Scientist: The target is coatomer subunit zeta from Cryptosporidium.

Target sequence: MFDSIVGCILLDTDGNRIASRYYGNLENIGLADHAAQRQFEDQLHSKGQKLSGKTEAEALFVGEMLCLVRFAGDFSIYIVSSPSENELILFDVLNCIYNSLSIIIPGQLSKKGLFESLDTVHLIFDEVTDSSGILFETEAGAVCQRAQMQGSKALENTAFNQAFASAKENIMRGFL

Starting binder: MRRRDGGLSGEERRERRIYNLKRIPRIMKRIRDTLLFNYGMSEEEAEEILKIYYKRLAKILLGV

Predicted starting complex, target first:
């Protein structure tokens, strides 16, 4: 038996995605494509909004998925996990993400601030769990430090800079 | 954990740079998909915003 995070999702008050990261074998749970994720996020929003008067994180189920929601003004945070549970771990994950965002994103946490810092939001997601949804870190200070780690201490030389420039060119050409 | 005292080996530094190079396009894809599919931006509208995120990610993860 092995519990894992399935998704970390930020939605606005209308249920539109601000940012999301899904983990694990999404094909097996029917969340592999954009349309399936949108439908799932609509269900999260629909059920989550019934809890919008609460100031603390609340638990709910969407299908068989255990979910926690926390409201933060003009957006909400959802943590989605496999049905085998442990809500206490999920509360730790949700609080870690909320606190990390509050520390790193300048000003009051809002949809606008998140949108302007989506790069930072996704770096935070990457530090909390691995690609399989296995928990790495629940301390916001440690997450923030790792999310902002600098490549300036990496070895710099001509060969590496040339490889980076080549990869950058391929990345830009690969996106249409 | 004894190696974290600023003593990353040359091999460990190279592996971290390769890892960071690989994850930049993954993060960029997540952001791009949100802008195009969830916010309805055209590719032209998204291009300037994506350049900003890319420059920030490159600065943070690669030191450029």
């Amino acid at each position: 038996m092995f519990d894992s995070i399935v998704g970390c999702i930020l939605l606005d008050t209308d249920g539109n995605r601000i940012a999301s990261r899904y983990y694990g074998n999404l094909e097996n749970i029917g969340l592999a494509d954009h349309a399936a994720q949108r439908q799932f996020e609509d269900q999260l929003h629909s059920k989550g909004q019934k809890l919008s008067g609460k100031t603390e994180a609340e638990a709910l189920f969407v299908g068989e998925m255990l979910c926690l929601v926390r409201f933060a003004g003009d957006f909400s945070i959802y943590i989605v996990s496999s049905p085998s549970e442990n809500e206490l771990i999920l509360f730790d994950v949700l609080n870690c993400i909320y606190n990390s965002l509050s520390i790193i994103i300048p000003g009051q946490l809002s949809k606008k601030g998140l949108f302007e810092s989506l790069d930072t939001v996704h770096l935070i997601f990457d530090e909390v769990t691995d690609s399989s949804g296995i928990l790495f870190e629940t301390e916001a200070g440690a997450v923030c430090q790792r999310a902002q780690m600098q490549g300036s201490k990496a070895l710099e030389n001509t060969a590496f800079n040339q490889a980076f420039a080549s990869a950058k060119e391929n990345i830009m050409r690969g996106f249409l | 954990m004894r190696r974290r005292d600023g003593g990353l080996s040359g091999e460990e530094r190279r592996e971290r740079r390769i890892y960071n190079l690989k994850r930049i396009p993954r993060i960029m894809k997540r952001i791009r998909d949100t802008l195009l599919f969830n916010y309805g931006m055209s590719e032209e509208e998204a291009e300037e915003i994506l350049k900003i995120y890319y420059k920030r990610l490159a600065k943070i993860l690669l030191g450029v």

Colleague: All structures and binding outcomes here are computed predictions, with nothing measured experimentally.

Scientist: What does Ile60Thr, in the binder's second helix, do?

Colleague: It is superior by the score and becomes the incumbent. Threonine stays against target Gln148 but gives up isoleucine's contact with target Leu123 and backbone hydrogen bond to Gly151. Binder Arg16 gains a salt bridge to target Glu127 and a bond to the Arg146 backbone, so the benefit may be indirect.

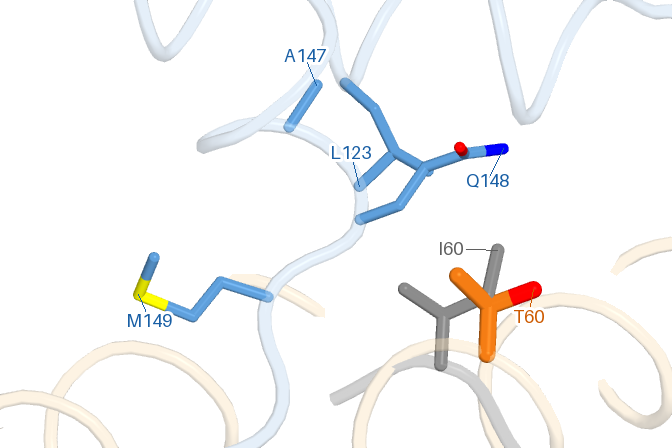
Ile60Thr, with the old side chain gray, the new one orange, and target Leu123, Ala147, Gln148 and Met149 blue. These views use one predicted model apiece and draw its polar contacts as dashes; the text goes by what most predictions agree on, which may be fewer bonds.

Scientist: And Asn20His, in the first helix?

Colleague: That is inferior by the score. Asparagine has no stable partner, and histidine only grazes target Gln148. The binder shifts, losing both new Arg16 interactions while gaining packing elsewhere.

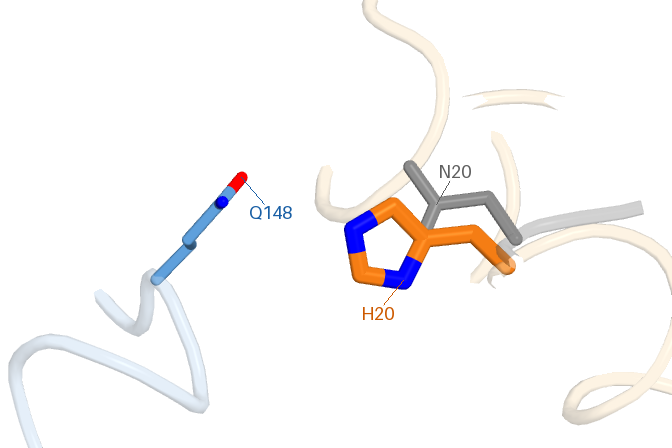
Asn20His beside target Gln148, with the old binder overlaid on the new pose.

Scientist: What about Asn20Glu/Ile27Phe, both in that helix?

Colleague: By the score, it is far inferior. The binder can no longer be placed reliably. Its Ile27 normally rests on target His122 and Leu123, where a ring might be too bulky, but the new charge could also be responsible.

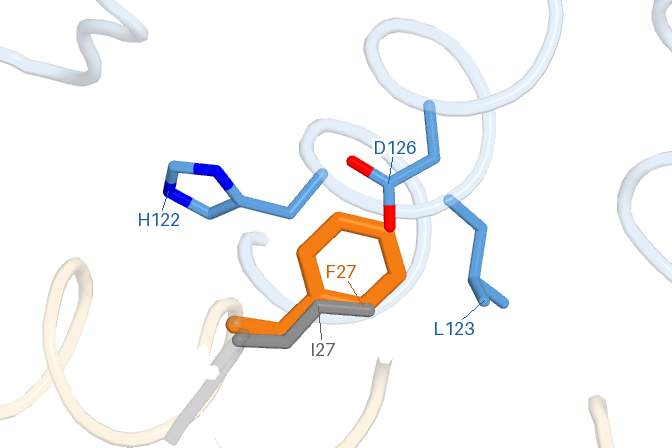
Ile27Phe overlaid on the earlier pose, near target His122, Leu123 and Asp126.

Scientist: How does Leu62Pro fare, at the end of the second helix?

Colleague: It comes out inferior by the score. Leucine has no lasting contact, whereas proline meets target Gln148 in a shifted pose. That added contact doesn't explain the decline.

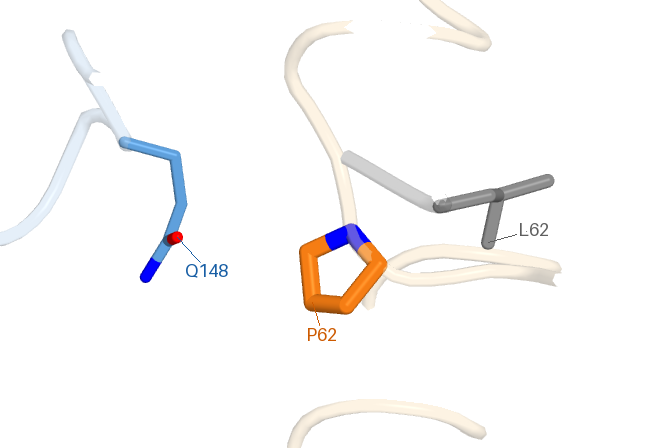
Leu62Pro beside target Gln148, with the old binder overlaid on the new pose.

Scientist: And Leu62Gln?

Colleague: Also inferior by the score. Glutamine finds no steady partner, and the binder moves again. Since glutamine suits helices, losing leucine may matter more than proline's tendency to break them.

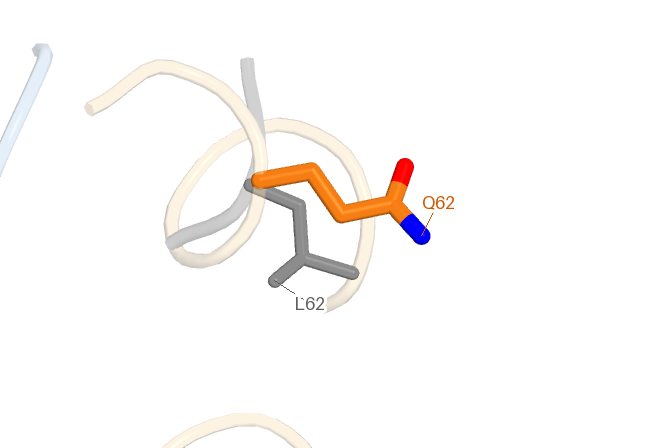
Leu62Gln, with no target residue near enough to draw.

Scientist: What happens with Arg23Tyr/Arg30Asp/Gly63Thr?

Colleague: The trio is inferior by the score. In the first helix, binder Arg23 and Arg30 lose salt bridges to target Glu127 and Asp126, respectively, and their replacements make only glancing contacts. That acidic patch probably prefers positive partners. Binder loop position 63 stays unengaged.

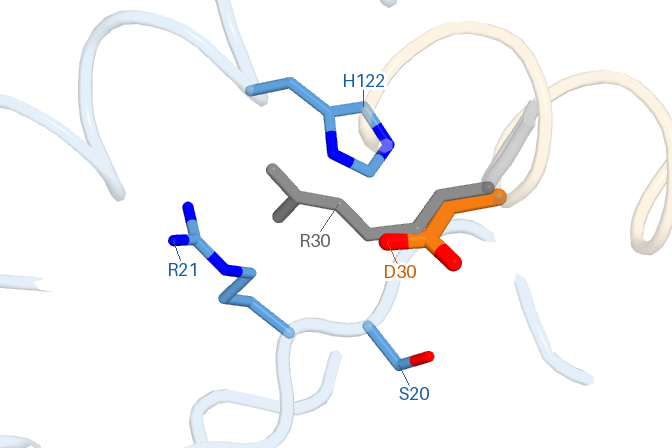
Arg30Asp near target Ser20, Arg21 and His122.

Scientist: What about Arg16Leu, earlier in the first helix?

Colleague: The score is about level, so the incumbent stays. Leucine trades arginine's bonds with target Glu127 and Arg146 for packing against Met149. Those polar links appear replaceable.

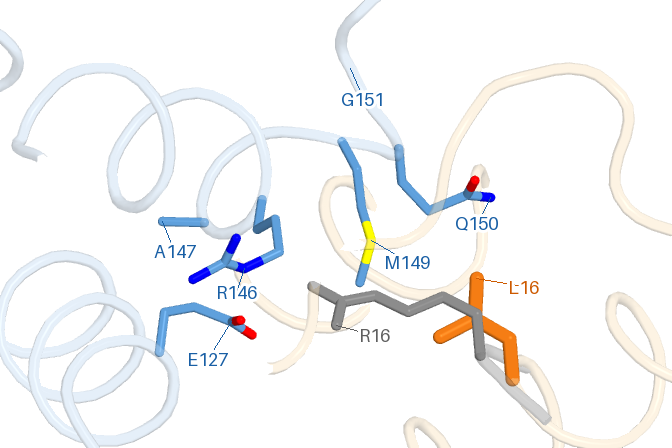
Arg16Leu near target Glu127, Arg146 and Met149.

Scientist: How does the round with Tyr19Phe/Phe37Glu go?

Colleague: This first-helix pair is inferior by the score. Binder position 19 loses its hydroxyl and its faint contact with target Asp126 and Glu127. Glutamate, like phenylalanine, lies against target His34, but binder Asp33 leaves that histidine.

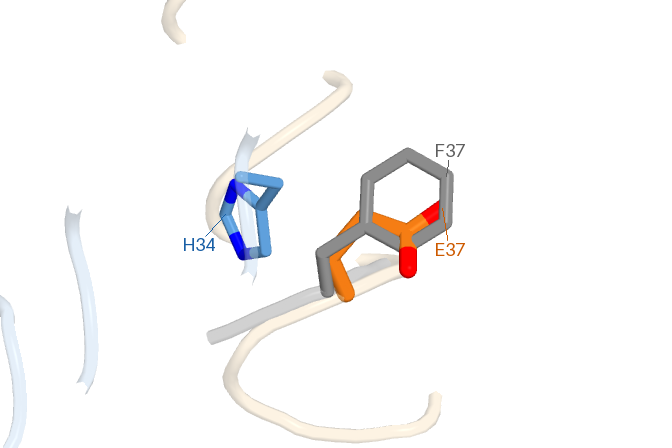
Phe37Glu, from the paired mutations, beside target His34.

Scientist: And Phe37Glu alone?

Colleague: It too proves inferior by the score. Glutamate still meets target His34, but the pose changes and binder Asp33 and Arg16 lose their partners. An aromatic face probably supports the histidine ring better than a carboxylate does.

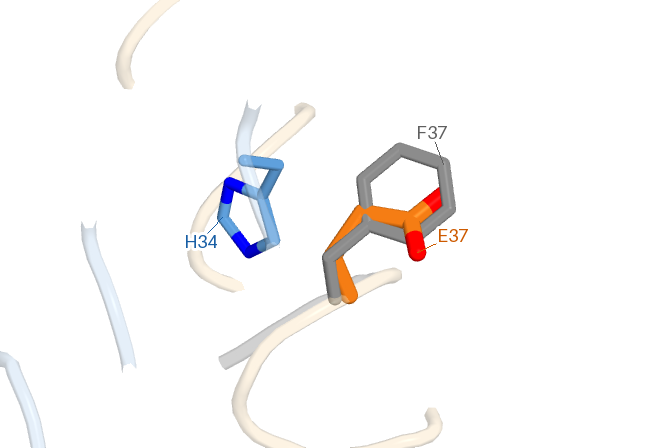
Phe37Glu alone, beside target His34.

Scientist: What does Tyr39Phe/Lys59Arg do, with one mutation in each helix?

Colleague: Superior by the score, it becomes the incumbent. Binder position 39 gives up its hydrogen bond to the target Arg17 backbone, keeps target Phe115, and adds Ile18, Lys111 and Ala167. Binder Met41 gains packing as the pose shifts, while Arg59 just brushes target Gln150. Phenylalanine may suit its largely nonpolar surroundings, though neither mutation is tested alone.

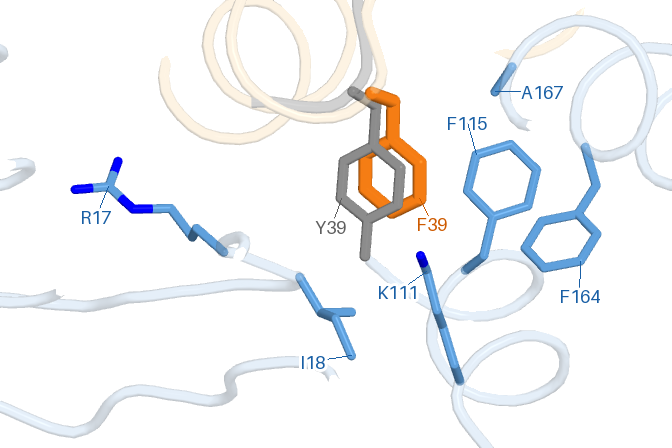
Tyr39Phe among target Arg17, Ile18, Lys111, Phe115, Phe164 and Ala167.

Scientist: Next, Met1Pro/Arg3His/Ile49Phe?

Colleague: It roughly ties by the score and isn't kept. The two positions in the binder's opening loop have no stable contacts before or after. In the second helix, phenylalanine retains isoleucine's contacts with target Phe115, Phe160 and Ala163, exchanging Ala159 for Phe164.

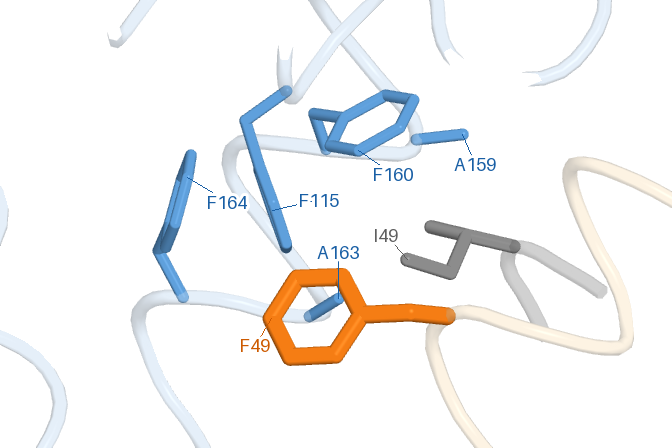
Ile49Phe among target Phe115, Ala159, Phe160, Ala163 and Phe164.

Scientist: What about Arg30Trp/Tyr53Val/Arg59His?

Colleague: That combination is far inferior by the score. Tryptophan spreads further around target Arg21 and His122 but carries no charge. In the second helix, valine loses tyrosine's hydrogen bond to the target Phe115 backbone and most of its packing, and histidine loses a faint contact with target Gln150. The blame can't be divided.

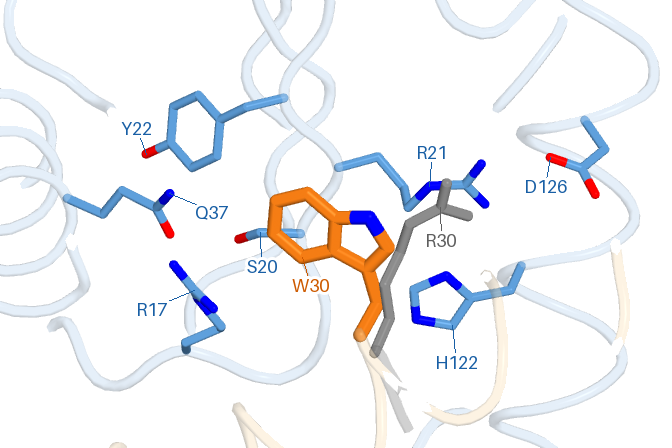
Arg30Trp near target Ser20, Arg21, Tyr22, Gln37 and His122.

Scientist: And Phe39Ile/Ile52Lys/Tyr53Ile?

Colleague: Again far inferior by the score. Binder position 39 keeps only target Phe115, position 53 keeps only target Asp119, and lysine loses isoleucine's hold on target Glu156 and Phe160. Removing two rings and a nonpolar neighbour plausibly leaves this surface poorly filled.

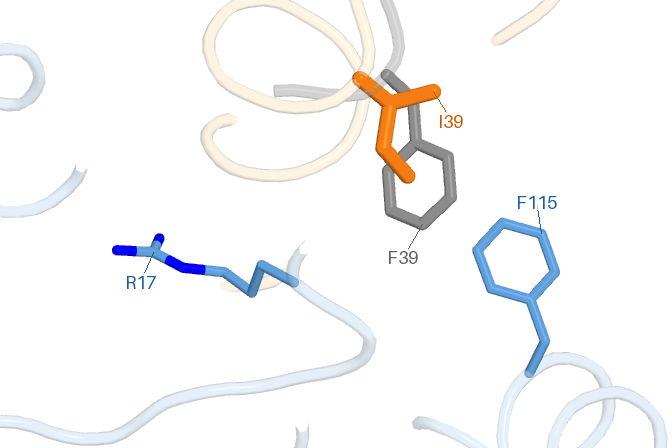
Phe39Ile near target Arg17 and Phe115.

Scientist: How does Arg3His do by itself?

Colleague: By the score it is far inferior. Neither side chain steadily touches the target, yet the binder shifts and its Ile31 and Thr34 lose target His122 and Arg17. Local contacts don't explain this, and the same mutation is tolerated in the earlier triple.

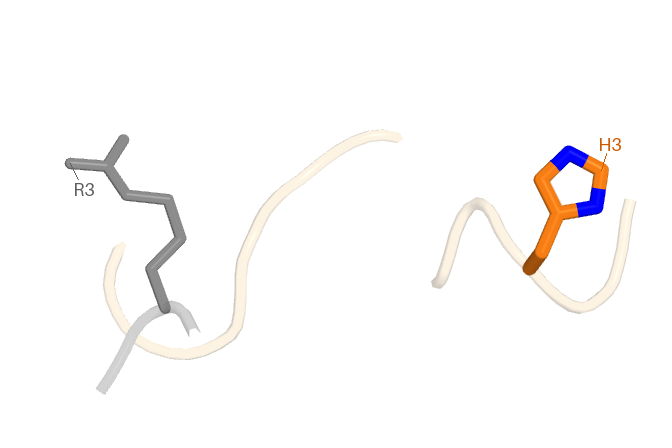
Arg3His, with no target residue close enough to show.

Scientist: What comes of Ile27Val/Tyr53Met/Leu61Tyr?

Colleague: A design far inferior by the score, with no dependable placement. In the incumbent, these residues from both helices cover target His122, the Leu118 region and Leu123, respectively. Methionine can't donate tyrosine's hydrogen bond, but the other size changes may also hurt.

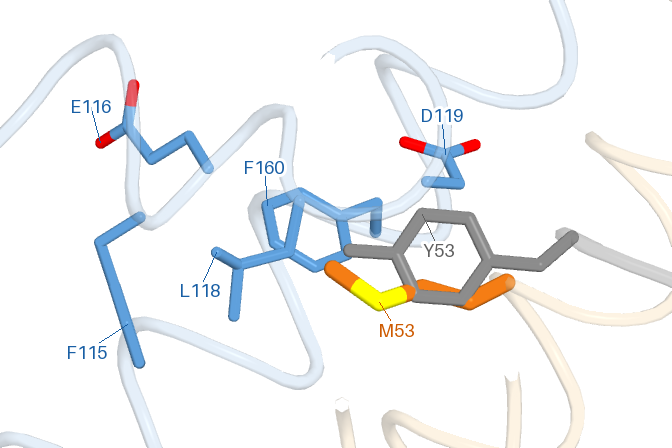
Tyr53Met near target Phe115, Glu116, Leu118, Asp119 and Phe160.

Scientist: And Arg30Tyr/Thr34Trp, a turn apart on the first helix?

Colleague: The pair ranks far inferior by the score. Tyrosine keeps arginine's packing on target Arg21 and His122. Tryptophan replaces threonine's contact at target Arg17 with bonds to the backbone there and at Ile18, and reaches Phe115 and Leu118. Binder Ile31, Phe37 and Asn38 lose contacts, suggesting that the added bulk displaces the helix.

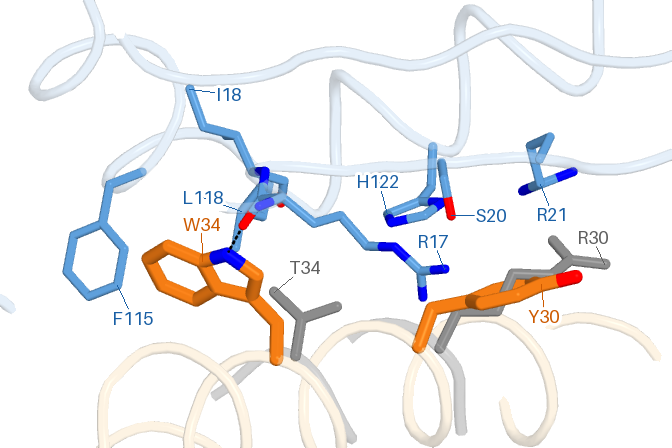
Arg30Tyr/Thr34Trp among target Arg17, Ile18, Arg21, Phe115, Leu118 and His122.

Scientist: What does Ile49Phe do alone?

Colleague: It leaves the score essentially unchanged, and the incumbent stands. The ring again swaps target Ala159 for Phe164 while keeping its other neighbours. This hydrophobic patch seems to accept either shape.

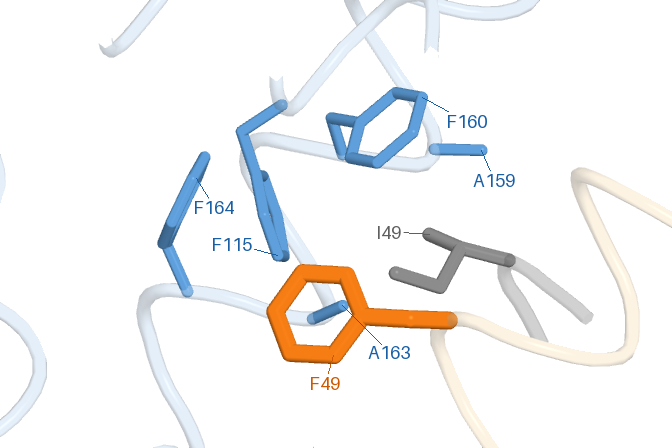
Ile49Phe alone, near target Phe115, Ala159, Phe160, Ala163 and Phe164.

Scientist: How about Asn38Phe/Ile49Arg/Ile52His?

Colleague: This set is superior by the score and is carried forward. Late in the first helix, phenylalanine keeps target Arg17 and adds His34 and Arg38, whose flat groups can suit a ring. Binder Arg49 retains only target Phe115, while His52 leaves target Glu156 and Phe160 to hydrogen-bond with the Glu116 backbone. The pose shifts, bringing binder Leu8 onto target Met149 and binder Arg13 onto target Gly151 and Ser152. No single mutation can take the credit.

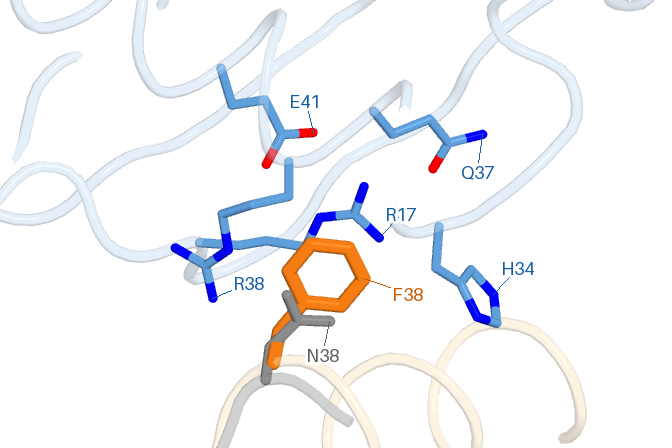
Asn38Phe among target Arg17, His34, Gln37, Arg38 and Glu41.

Scientist: And Arg23Tyr on its own?

Colleague: It is far inferior by the score. Tyrosine lies against target Leu123 and hydrogen-bonds to Asp126, but arginine's salt bridges to Asp126 and Glu127 disappear, as do the new contacts of binder Leu8 and Arg13. A neutral hydrogen bond seems a poor substitute for charge pairing here.

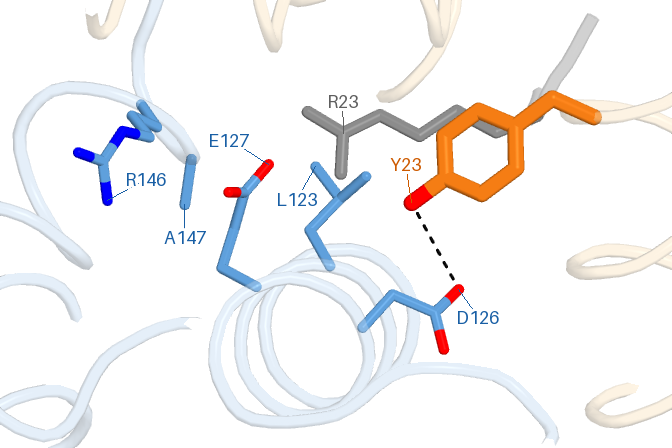
Arg23Tyr near target Leu123, Asp126 and Glu127.

Scientist: Which design is best overall?

Colleague: The one carrying Asn38Phe/Tyr39Phe/Ile49Arg/Ile52His/Lys59Arg/Ile60Thr. It is far superior to the start by the score, and its interface is confidently predicted.

Final sequence: MRRRDGGLSGEERRERRIYNLKRIPRIMKRIRDTLLFFFGMSEEEAEERLKHYYKRLARTLLGV

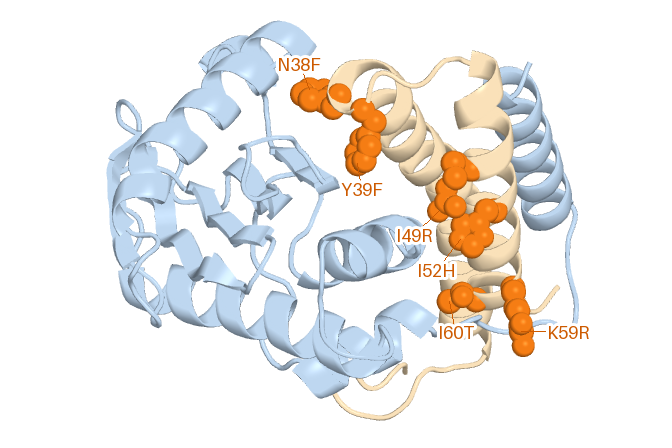
The final complex, with the target pale blue, the binder pale orange, and side chains that differ from the start as orange spheres.

Scientist: So what does this target want from a binder?

Colleague: The predictions favor positive charge facing target Asp126 and Glu127, most clearly from binder Arg23 and probably from Arg30. Binder Ile27, Ile31, Leu57 and Leu61 supply aliphatic packing along target Leu118, His122 and Leu123. Rings appear to suit binder positions 37 and 38, by target His34, and position 39, by target Ile18 and Phe115.

On the second helix, the favored design bonds His52 and Tyr53 to the target backbone, pairs Arg56 with target Asp119, and places the small, polar Thr60 by target Gln148. Binder position 49 is more permissive.

The predictions argue against neutralizing binder Arg23, making Phe37 acidic, or replacing Leu62 with proline or glutamine. They also disfavor removing the binder's Tyr53 ring or crowding positions 27, 30 and 34, though that evidence comes only from combined mutations.